Student: What is the starting design, and how does it sit on its target?

Tutor: It is an antibody Fv against an NlpC/P60 domain-containing protein from unclassified Hyphomicrobiales. Nothing here is measured in a lab: the structures and the effects of mutations all come from computer prediction.

Target: MWGGRSAFGLDCSGLVQTALAACGIAAPRDSDQQESALGTALPLDARLRRGDLLFWAGHVGIVEDEATLLHANAFAMEVAREPLPRALARIAEKTPLRSIKRLGI

Starting design, numbered sequentially along each chain: VH: EVQLVQSGAEVKKPGESLKISCKGSGYTFTKSSIGWVRQMPGKGLEWMGVIYPDDSDTRYSPSFQGQVTISADKSISTAYLQWSSLKASDTAMYYCARREYDESLDDDPKLKEVWGKGTTVTVSS VL: QSVLTQPPSASGTPGQRVTISCSGSSSNIVDLLIYWYQQLPGTAPKLFIYRNNKRASGVPDRFSGSKSGTSASLAISGLRSEDEADYYCAALLVGLHIFVFGTGTKVTVL

In silico complex, binder last:
Amino acid sequence: MWGGRSAFGLDCSGLVQTALAACGIAAPRDSDQQESALGTALPLDARLRRGDLLFWAGHVGIVEDEATLLHANAFAMEVAREPLPRALARIAEKTPLRSIKRLGI
Amino acid sequence: EVQLVQSGAEVKKPGESLKISCKGSGYTFTKSSIGWVRQMPGKGLEWMGVIYPDDSDTRYSPSFQGQVTISADKSISTAYLQWSSLKASDTAMYYCARREYDESLDDDPKLKEVWGKGTTVTVSS
Amino acid sequence: QSVLTQPPSASGTPGQRVTISCSGSSSNIVDLLIYWYQQLPGTAPKLFIYRNNKRASGVPDRFSGSKSGTSASLAISGLRSEDEADYYCAALLVGLHIFVFGTGTKVTVL
Repeated sequence: MWGGRSAFGLDCSGLVQTALAACGIAAPRDSDQQESALGTALPLDARLRRGDLLFWAGHVGIVEDEATLLHANAFAMEVAREPLPRALARIAEKTPLRSIKRLGI
Repeated sequence: EVQLVQSGAEVKKPGESLKISCKGSGYTFTKSSIGWVRQMPGKGLEWMGVIYPDDSDTRYSPSFQGQVTISADKSISTAYLQWSSLKASDTAMYYCARREYDESLDDDPKLKEVWGKGTTVTVSS
Repeated sequence: QSVLTQPPSASGTPGQRVTISCSGSSSNIVDLLIYWYQQLPGTAPKLFIYRNNKRASGVPDRFSGSKSGTSASLAISGLRSEDEADYYCAALLVGLHIFVFGTGTKVTVL
């Protein structure tokens, strides 16, 4: 198990917005708007790549590398790095993965 | 026509090394993945792993991690499966399979999958 | 360790509907994508269904897939003698591209 805590106080879509702003990309504030506006949808069985966005109902995370999800806990406002298979399995108990978006840069 | 041509049947002894091949043609090799599947005599299918030739990203089934090496040479559109020391339990049929999504403008991209005919590996003393 | 369990066999007469189940254990990842393969005797497997319910190119529409929770099903309506084969479900773990085959079902046409 891995994970980190941060003093940033970001929710999940705020983390995405901040990360994209650091790359010069404007993004909407909430995750539903990010899902509709950002990137190109991929099939759910596509190979994930660094920078891909994963969307669930009310959640979003960033693929940091092939095995790691970067996301924020909305209640604790905590940034975490979590192994992708653990994160996918844990979140799937509540809601299925809805979409994968790949940004064109 | 998309084809995967696998190398010929192998008869080996325990402890010997082996590298079998899967040559792709009729498509852009670096746009697809190549997976490897074992089928022991009279048994079901076992997924061994996959390679993405564009960047050599390679993933293994936990059952095969450290048991085999999957590699590719994109200059000749060929994927490989390799053992450093064969065991009698490696006796099986080995298939390679190519997977690629059709990148049409369609909202419903179709998965393309093509299988080789297999390579029989027999390991006996 | 993930195990996808299928009945070892299923049978029907021509024209019947045959259904094959594919079940995961409680330790399986719930958010899985299910695939179905046909393997005719002495040949390589062929993809029939991908991403739970999508038919691969060239697969007759009498083959259909469905998924509910950690259980999936392949249905063959209007069974024909050429459908006699082994059928495997498989699951993909999203993000890791780890694929797991089910135990296989031999379909016999009576």

The Fv sits mainly on the target loop from Pro43 to Arg49. Heavy-chain Tyr52, Asp54, Asp55 and Asp57 gather around target Arg47. Heavy-chain Tyr101 and light-chain Leu33, Tyr35, Arg51 and Leu92 surround target Asp45.

Student: With heavy-chain Tyr52Gln plus light-chain Asp31Met + His97Asp, does the binder become less sticky?

Tutor: Yes, it is predicted to be less sticky, and no reliable pose emerges. The step removes Tyr52's ring from target Arg47, Asp31's hydrogen bond to the target Leu97 backbone, and His97's bonds to the target Ala46 and Arg47 backbone. Any of these losses could matter.

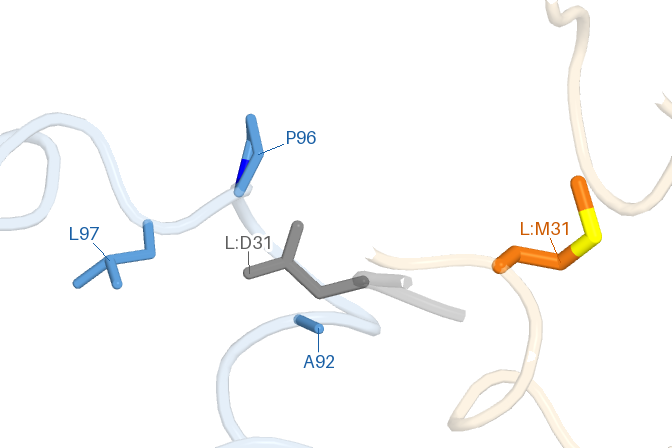
Light-chain Asp31Met on the earlier pose near target Ala92 and Leu97, with the old side chain gray, the new orange and target residues blue. Dashes in these pictures mark polar contacts in a single prediction; the discussion ignores those that don't recur across predictions.

Student: How is binding affected by heavy-chain Tyr52Asn plus light-chain Gly95Ser?

Tutor: Very negatively, in the prediction, with no trustworthy placement. Asparagine lacks the ring that lay against target Arg47, while serine may crowd the spot where Gly95 grazed target Leu48, Leu84 and Leu88.

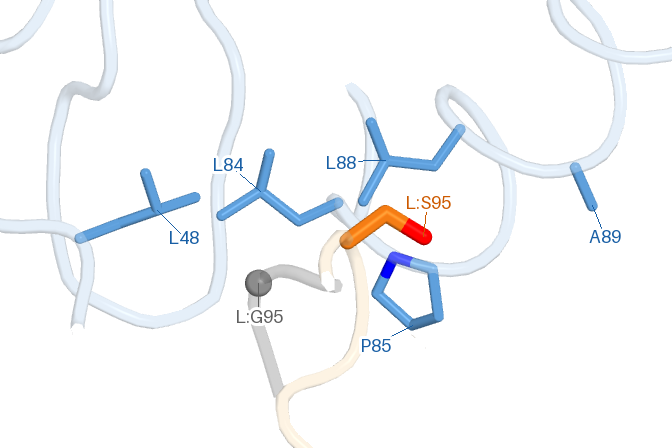
Light-chain Gly95Ser on the earlier pose, near target Leu48, Leu84 and Leu88.

Student: Would you estimate that heavy-chain Asp55Glu + Arg99Met + Tyr101Pro plus light-chain Gly95Pro improves, impairs or maintains binding?

Tutor: It likely impairs predicted binding severely, and the pose is unresolved. Glu55 retains the charge that paired with target Arg47, but Pro101 cannot reproduce tyrosine's hydrogen bond to target Asp45. Both prolines may also distort their loops.

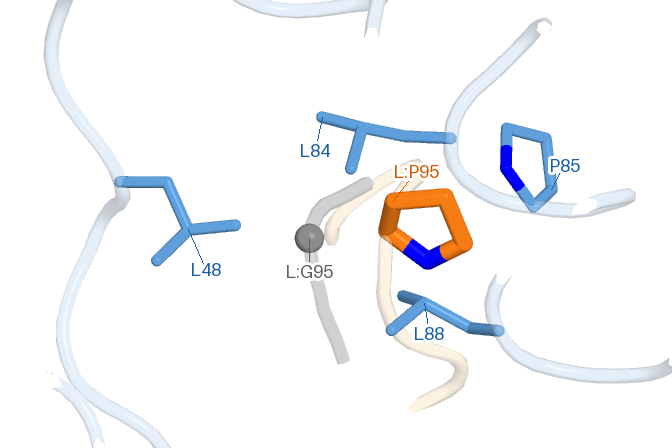
Light-chain Gly95Pro on the earlier pose, near target Leu48, Leu84 and Leu88.

Student: Does heavy-chain Tyr52Ala + Arg59Asp + Arg99Phe make it less sticky?

Tutor: Yes, far less by prediction, with no dependable pose. Alanine strips away the ring beside target Arg47, and Asp59 puts a negative charge where arginine brushed target Glu66, possibly repelling it. Arg99 had no lasting target contact.

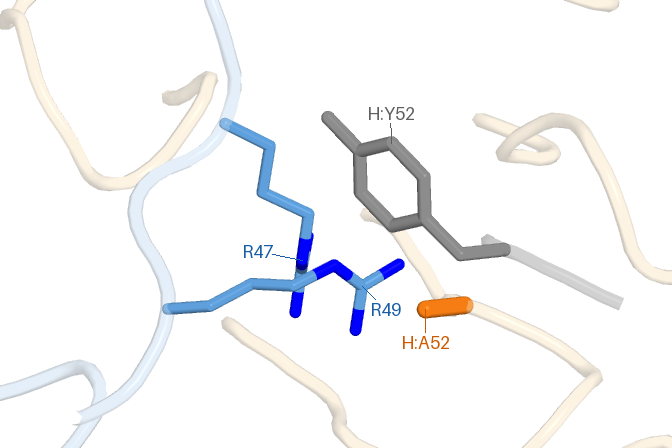
Heavy-chain Tyr52Ala, with target Arg47 and Arg49.

Student: What does heavy-chain Asp54Gly + Asp55Glu + Asp57Tyr do to binding?

Tutor: Predicted binding suffers badly, and the placement is uncertain. All three aspartates formed salt bridges with target Arg47, and Asp54 also reached target Arg49. Keeping only Glu55's charge may leave those arginines poorly matched.

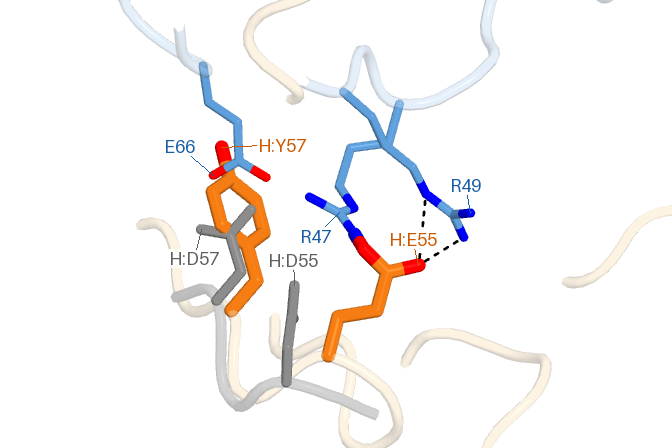
Heavy-chain Asp55Glu + Asp57Tyr, with target Arg47, Arg49 and Glu66.

Student: What is your estimate for heavy-chain Asp57Trp plus light-chain His97Asn?

Tutor: It likely improves modelled binding, making this the best design so far. Asp57 paired with target Arg47 but sat near the like-charged target Glu66. Tryptophan rests against both, plausibly trading repulsion for broad contact. Asn97 still touches Arg47 without histidine's backbone hydrogen bonds, and heavy-chain Asp54 loses its bridge to Arg47. Neither mutation is tested alone.

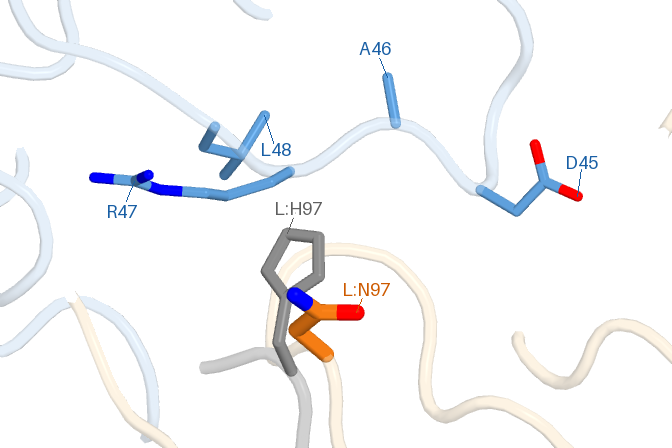
Light-chain His97Asn, with target Ala46 and Arg47.

Student: Building on that, does heavy-chain Glu103Ile + Leu105Ser + Lys110Glu plus light-chain Ile29Leu make it less sticky?

Tutor: No, it is predicted to become stickier, and all four carry forward. Glu103 only skimmed target Arg102, and none of the new residues touches the target consistently, so the contacts don't explain the gain.

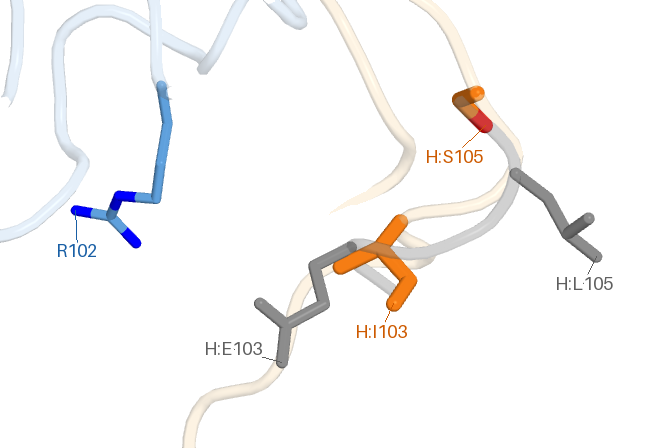
Heavy-chain Glu103Ile + Leu105Ser, with target Arg102.

Student: How does binding respond to heavy-chain Tyr101Ile plus light-chain Leu92Phe + Val94Ile?

Tutor: Positively, in the prediction, so this is now the best design so far. Ile101 stays against target Pro43 and Asp45 but gives up tyrosine's hydrogen bonds. Phe92 keeps the Asp45 contact, and position 94 moves from target Leu97 to Leu44.

Heavy-chain Arg99 gains a salt bridge with Asp45, although light-chain Tyr35 and Asn97 sit less snugly against the target. The new charge pair may more than repay the lost bonds, but no single mutation can be credited.

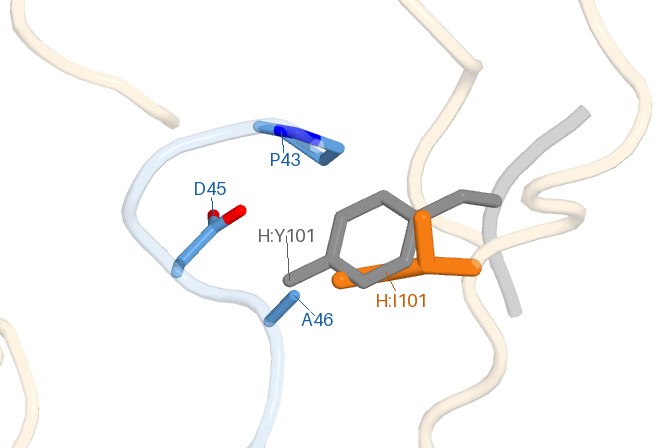
Heavy-chain Tyr101Ile, with target Pro43, Asp45 and Ala46.

Student: Is heavy-chain Ile103Tyr + Leu111Phe plus light-chain Tyr35Arg + Gly95Thr likely to improve, impair or maintain binding?

Tutor: It likely impairs computed binding greatly, and the Fv adopts a different pose. Ile103 had settled against target Leu42, whereas Tyr103 lies against target Trp56, His59, Ile91 and Thr95. Position 35 swaps its hydrogen bond to target Asp45 for one to the target Glu93 backbone. These new contacts apparently cannot replace the old arrangement.

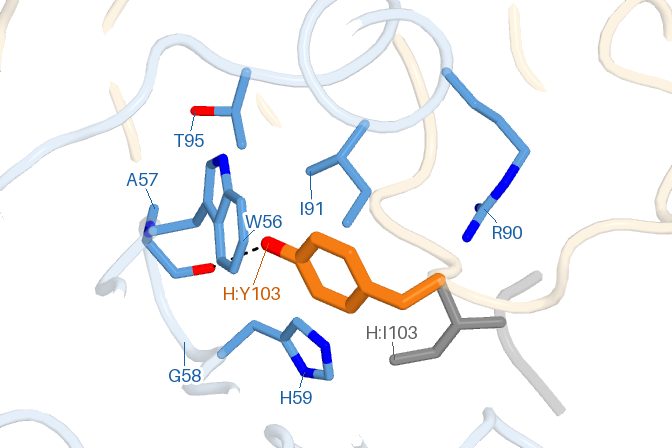
Heavy-chain Ile103Tyr, with the old binder laid onto the new pose, near target Trp56, His59, Ile91 and Thr95.

Student: Is it less sticky with heavy-chain Trp57Asp + Ile103Glu plus light-chain Phe92Leu + Asn97Gln?

Tutor: Yes, less sticky in the prediction. Asp57 restores the bridge to target Arg47, but also the like-charge encounter with target Glu66. Glu103 loses target Leu42, and heavy-chain Asp55 loses a bridge it had formed to target Arg49. Leu92 still meets target Asp45, and Gln97 adds hydrogen bonds to the target backbone, yet the combination falls short.

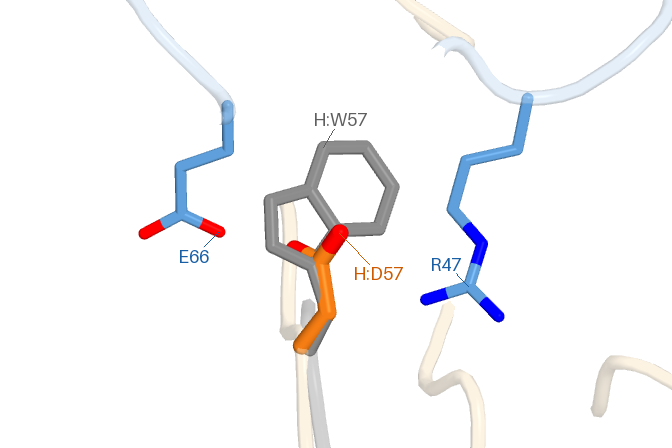
Heavy-chain Trp57Asp, with target Arg47 and Glu66.

Student: How is binding affected by heavy-chain Pro109Trp plus light-chain Leu33Arg?

Tutor: Very negatively, as modelled, with no convincing pose. Pro109 nestled against target Pro43, and Leu33 against target Leu44 and Asp45. Larger side chains may not fit these spots, even with an acid nearby for arginine.

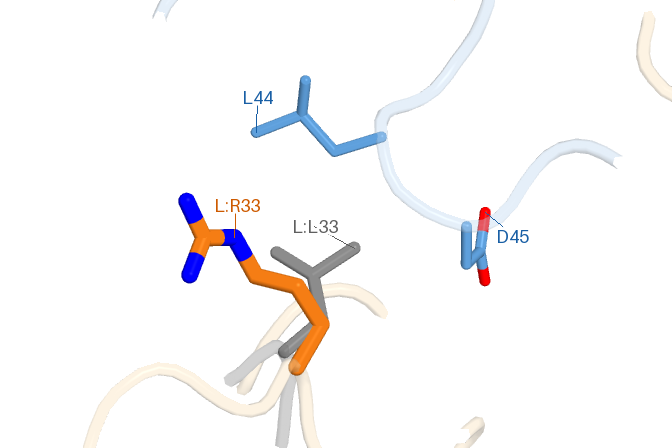
Light-chain Leu33Arg, with target Leu44 and Asp45.

Student: What would you estimate for light-chain Tyr35Leu + Leu96Ile?

Tutor: It likely impairs predicted binding sharply, leaving the pose in doubt. Leu35 has no hydroxyl to bond with target Asp45. Isoleucine branches closer to the backbone than Leu96 did, which may alter the fit against Pro85 and Leu88 on the target helix.

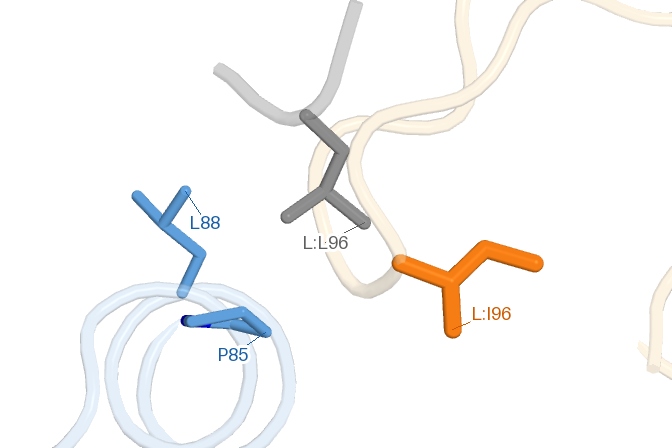
Light-chain Leu96Ile on the earlier pose, with target Pro85 and Leu88.

Student: Does heavy-chain Ile103Leu plus light-chain Tyr35Arg + Phe92Arg reduce stickiness?

Tutor: Yes, predicted stickiness falls steeply, and no clear pose forms. Leu103 is a modest change beside target Leu42. The arginines replace a hydrogen bond and a ring contact at target Asp45, which already pairs with heavy-chain Arg99 and light-chain Arg51. More positive charge may overcrowd it.

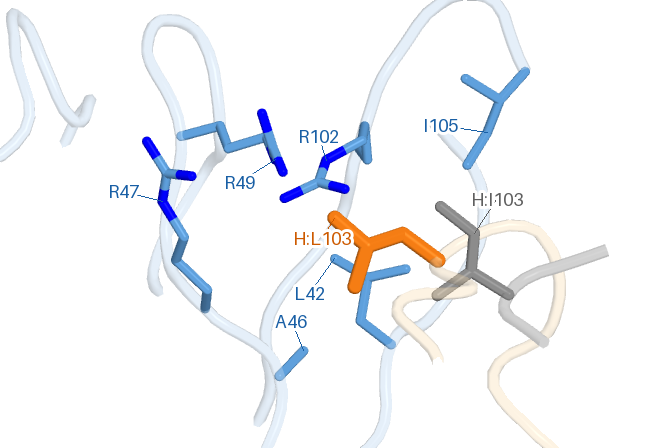
Heavy-chain Ile103Leu on the earlier pose, near target Leu42.

Student: What happens to binding with light-chain Val30Thr + Leu33Trp?

Tutor: It is predicted to weaken greatly. Position 30 makes no steady contact either way. Trp33 adds target Pro43 to leucine's contacts with Leu44 and Asp45, but the pose shifts. Heavy-chain Arg99 loses its bridge to Asp45, and heavy-chain Pro109 leaves Pro43. The bulky ring may be displacing its neighbours.

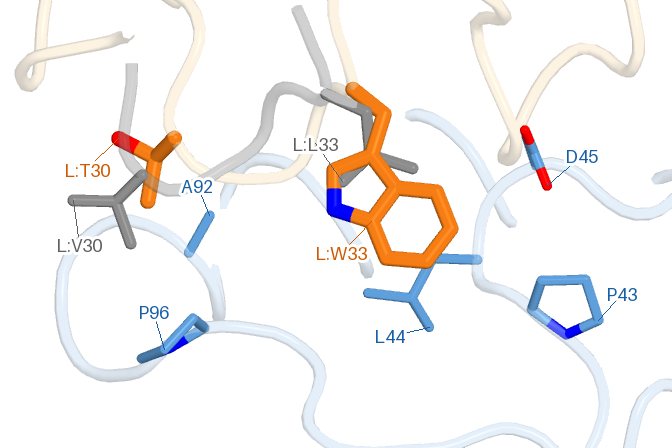
Light-chain Leu33Trp + Val30Thr, with target Pro43, Leu44 and Asp45.

Student: Would heavy-chain Tyr52Ile + Ile101Val improve, impair or maintain binding?

Tutor: It likely impairs modelled binding heavily, with no reliable placement. Isoleucine is hydrophobic but lacks a flat ring to lay against target Arg47, and the shorter valine may fit more loosely against target Pro43 and Asp45.

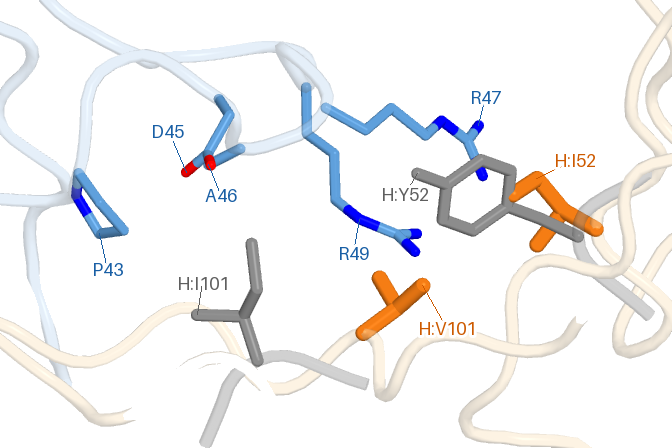
Heavy-chain Ile101Val + Tyr52Ile on the earlier pose, with target Pro43, Asp45 and Arg47.

Student: With heavy-chain Ile101Val plus light-chain Tyr35Leu + Phe92His, is it less sticky?

Tutor: Yes, much less in the prediction, and the pose is undetermined. All three original residues met target Asp45. Shortening one, removing another's hydroxyl and making the third more polar probably disrupts that pocket.

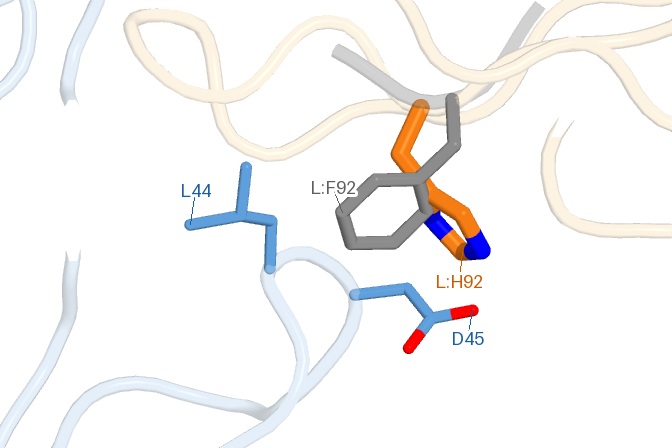
Light-chain Phe92His on the earlier pose, with target Leu44 and Asp45.

Student: Which design comes out best overall?

Tutor: The one carrying heavy-chain Asp57Trp + Tyr101Ile + Glu103Ile + Leu105Ser + Lys110Glu and light-chain Ile29Leu + Leu92Phe + Val94Ile + His97Asn. Its predicted binding is far better than the starting design's, though confidence in the interface is only moderate.

Final design: VH: EVQLVQSGAEVKKPGESLKISCKGSGYTFTKSSIGWVRQMPGKGLEWMGVIYPDDSWTRYSPSFQGQVTISADKSISTAYLQWSSLKASDTAMYYCARREIDISSDDDPELKEVWGKGTTVTVSS VL: QSVLTQPPSASGTPGQRVTISCSGSSSNLVDLLIYWYQQLPGTAPKLFIYRNNKRASGVPDRFSGSKSGTSASLAISGLRSEDEADYYCAAFLIGLNIFVFGTGTKVTVL

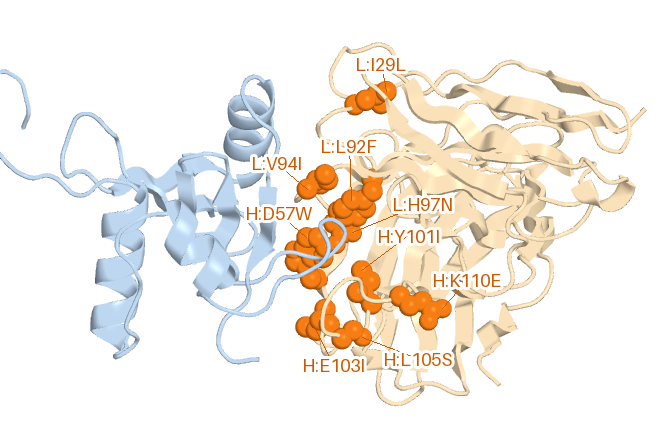
The whole final complex, with the target pale blue, the binder pale orange and side chains that differ from the start as orange spheres.

Student: So what does this target want from a binder?

Tutor: The predictions favor enclosing target Asp45 with heavy-chain Arg99 and light-chain Arg51 for charge, light-chain Tyr35 for a hydrogen bond, and heavy-chain Ile101 and light-chain Leu33 and Phe92 as nonpolar walls. Around target Arg47 and Arg49, they favor aromatic rings at heavy-chain 52 and 57, with acids at 54 and 55. Nonpolar heavy-chain Ile103 and Pro109 and light-chain Ile94 and Leu96 cover target Leu42, Pro43, Leu44 and the nearby helix.

Since mutations always come in groups, the cautions rest on patterns. The predictions favor keeping heavy-chain Tyr52 and light-chain Tyr35 and Gly95, and avoiding bulk at light-chain 33, an acid at heavy-chain 57 beside target Glu66, and further arginines around target Asp45.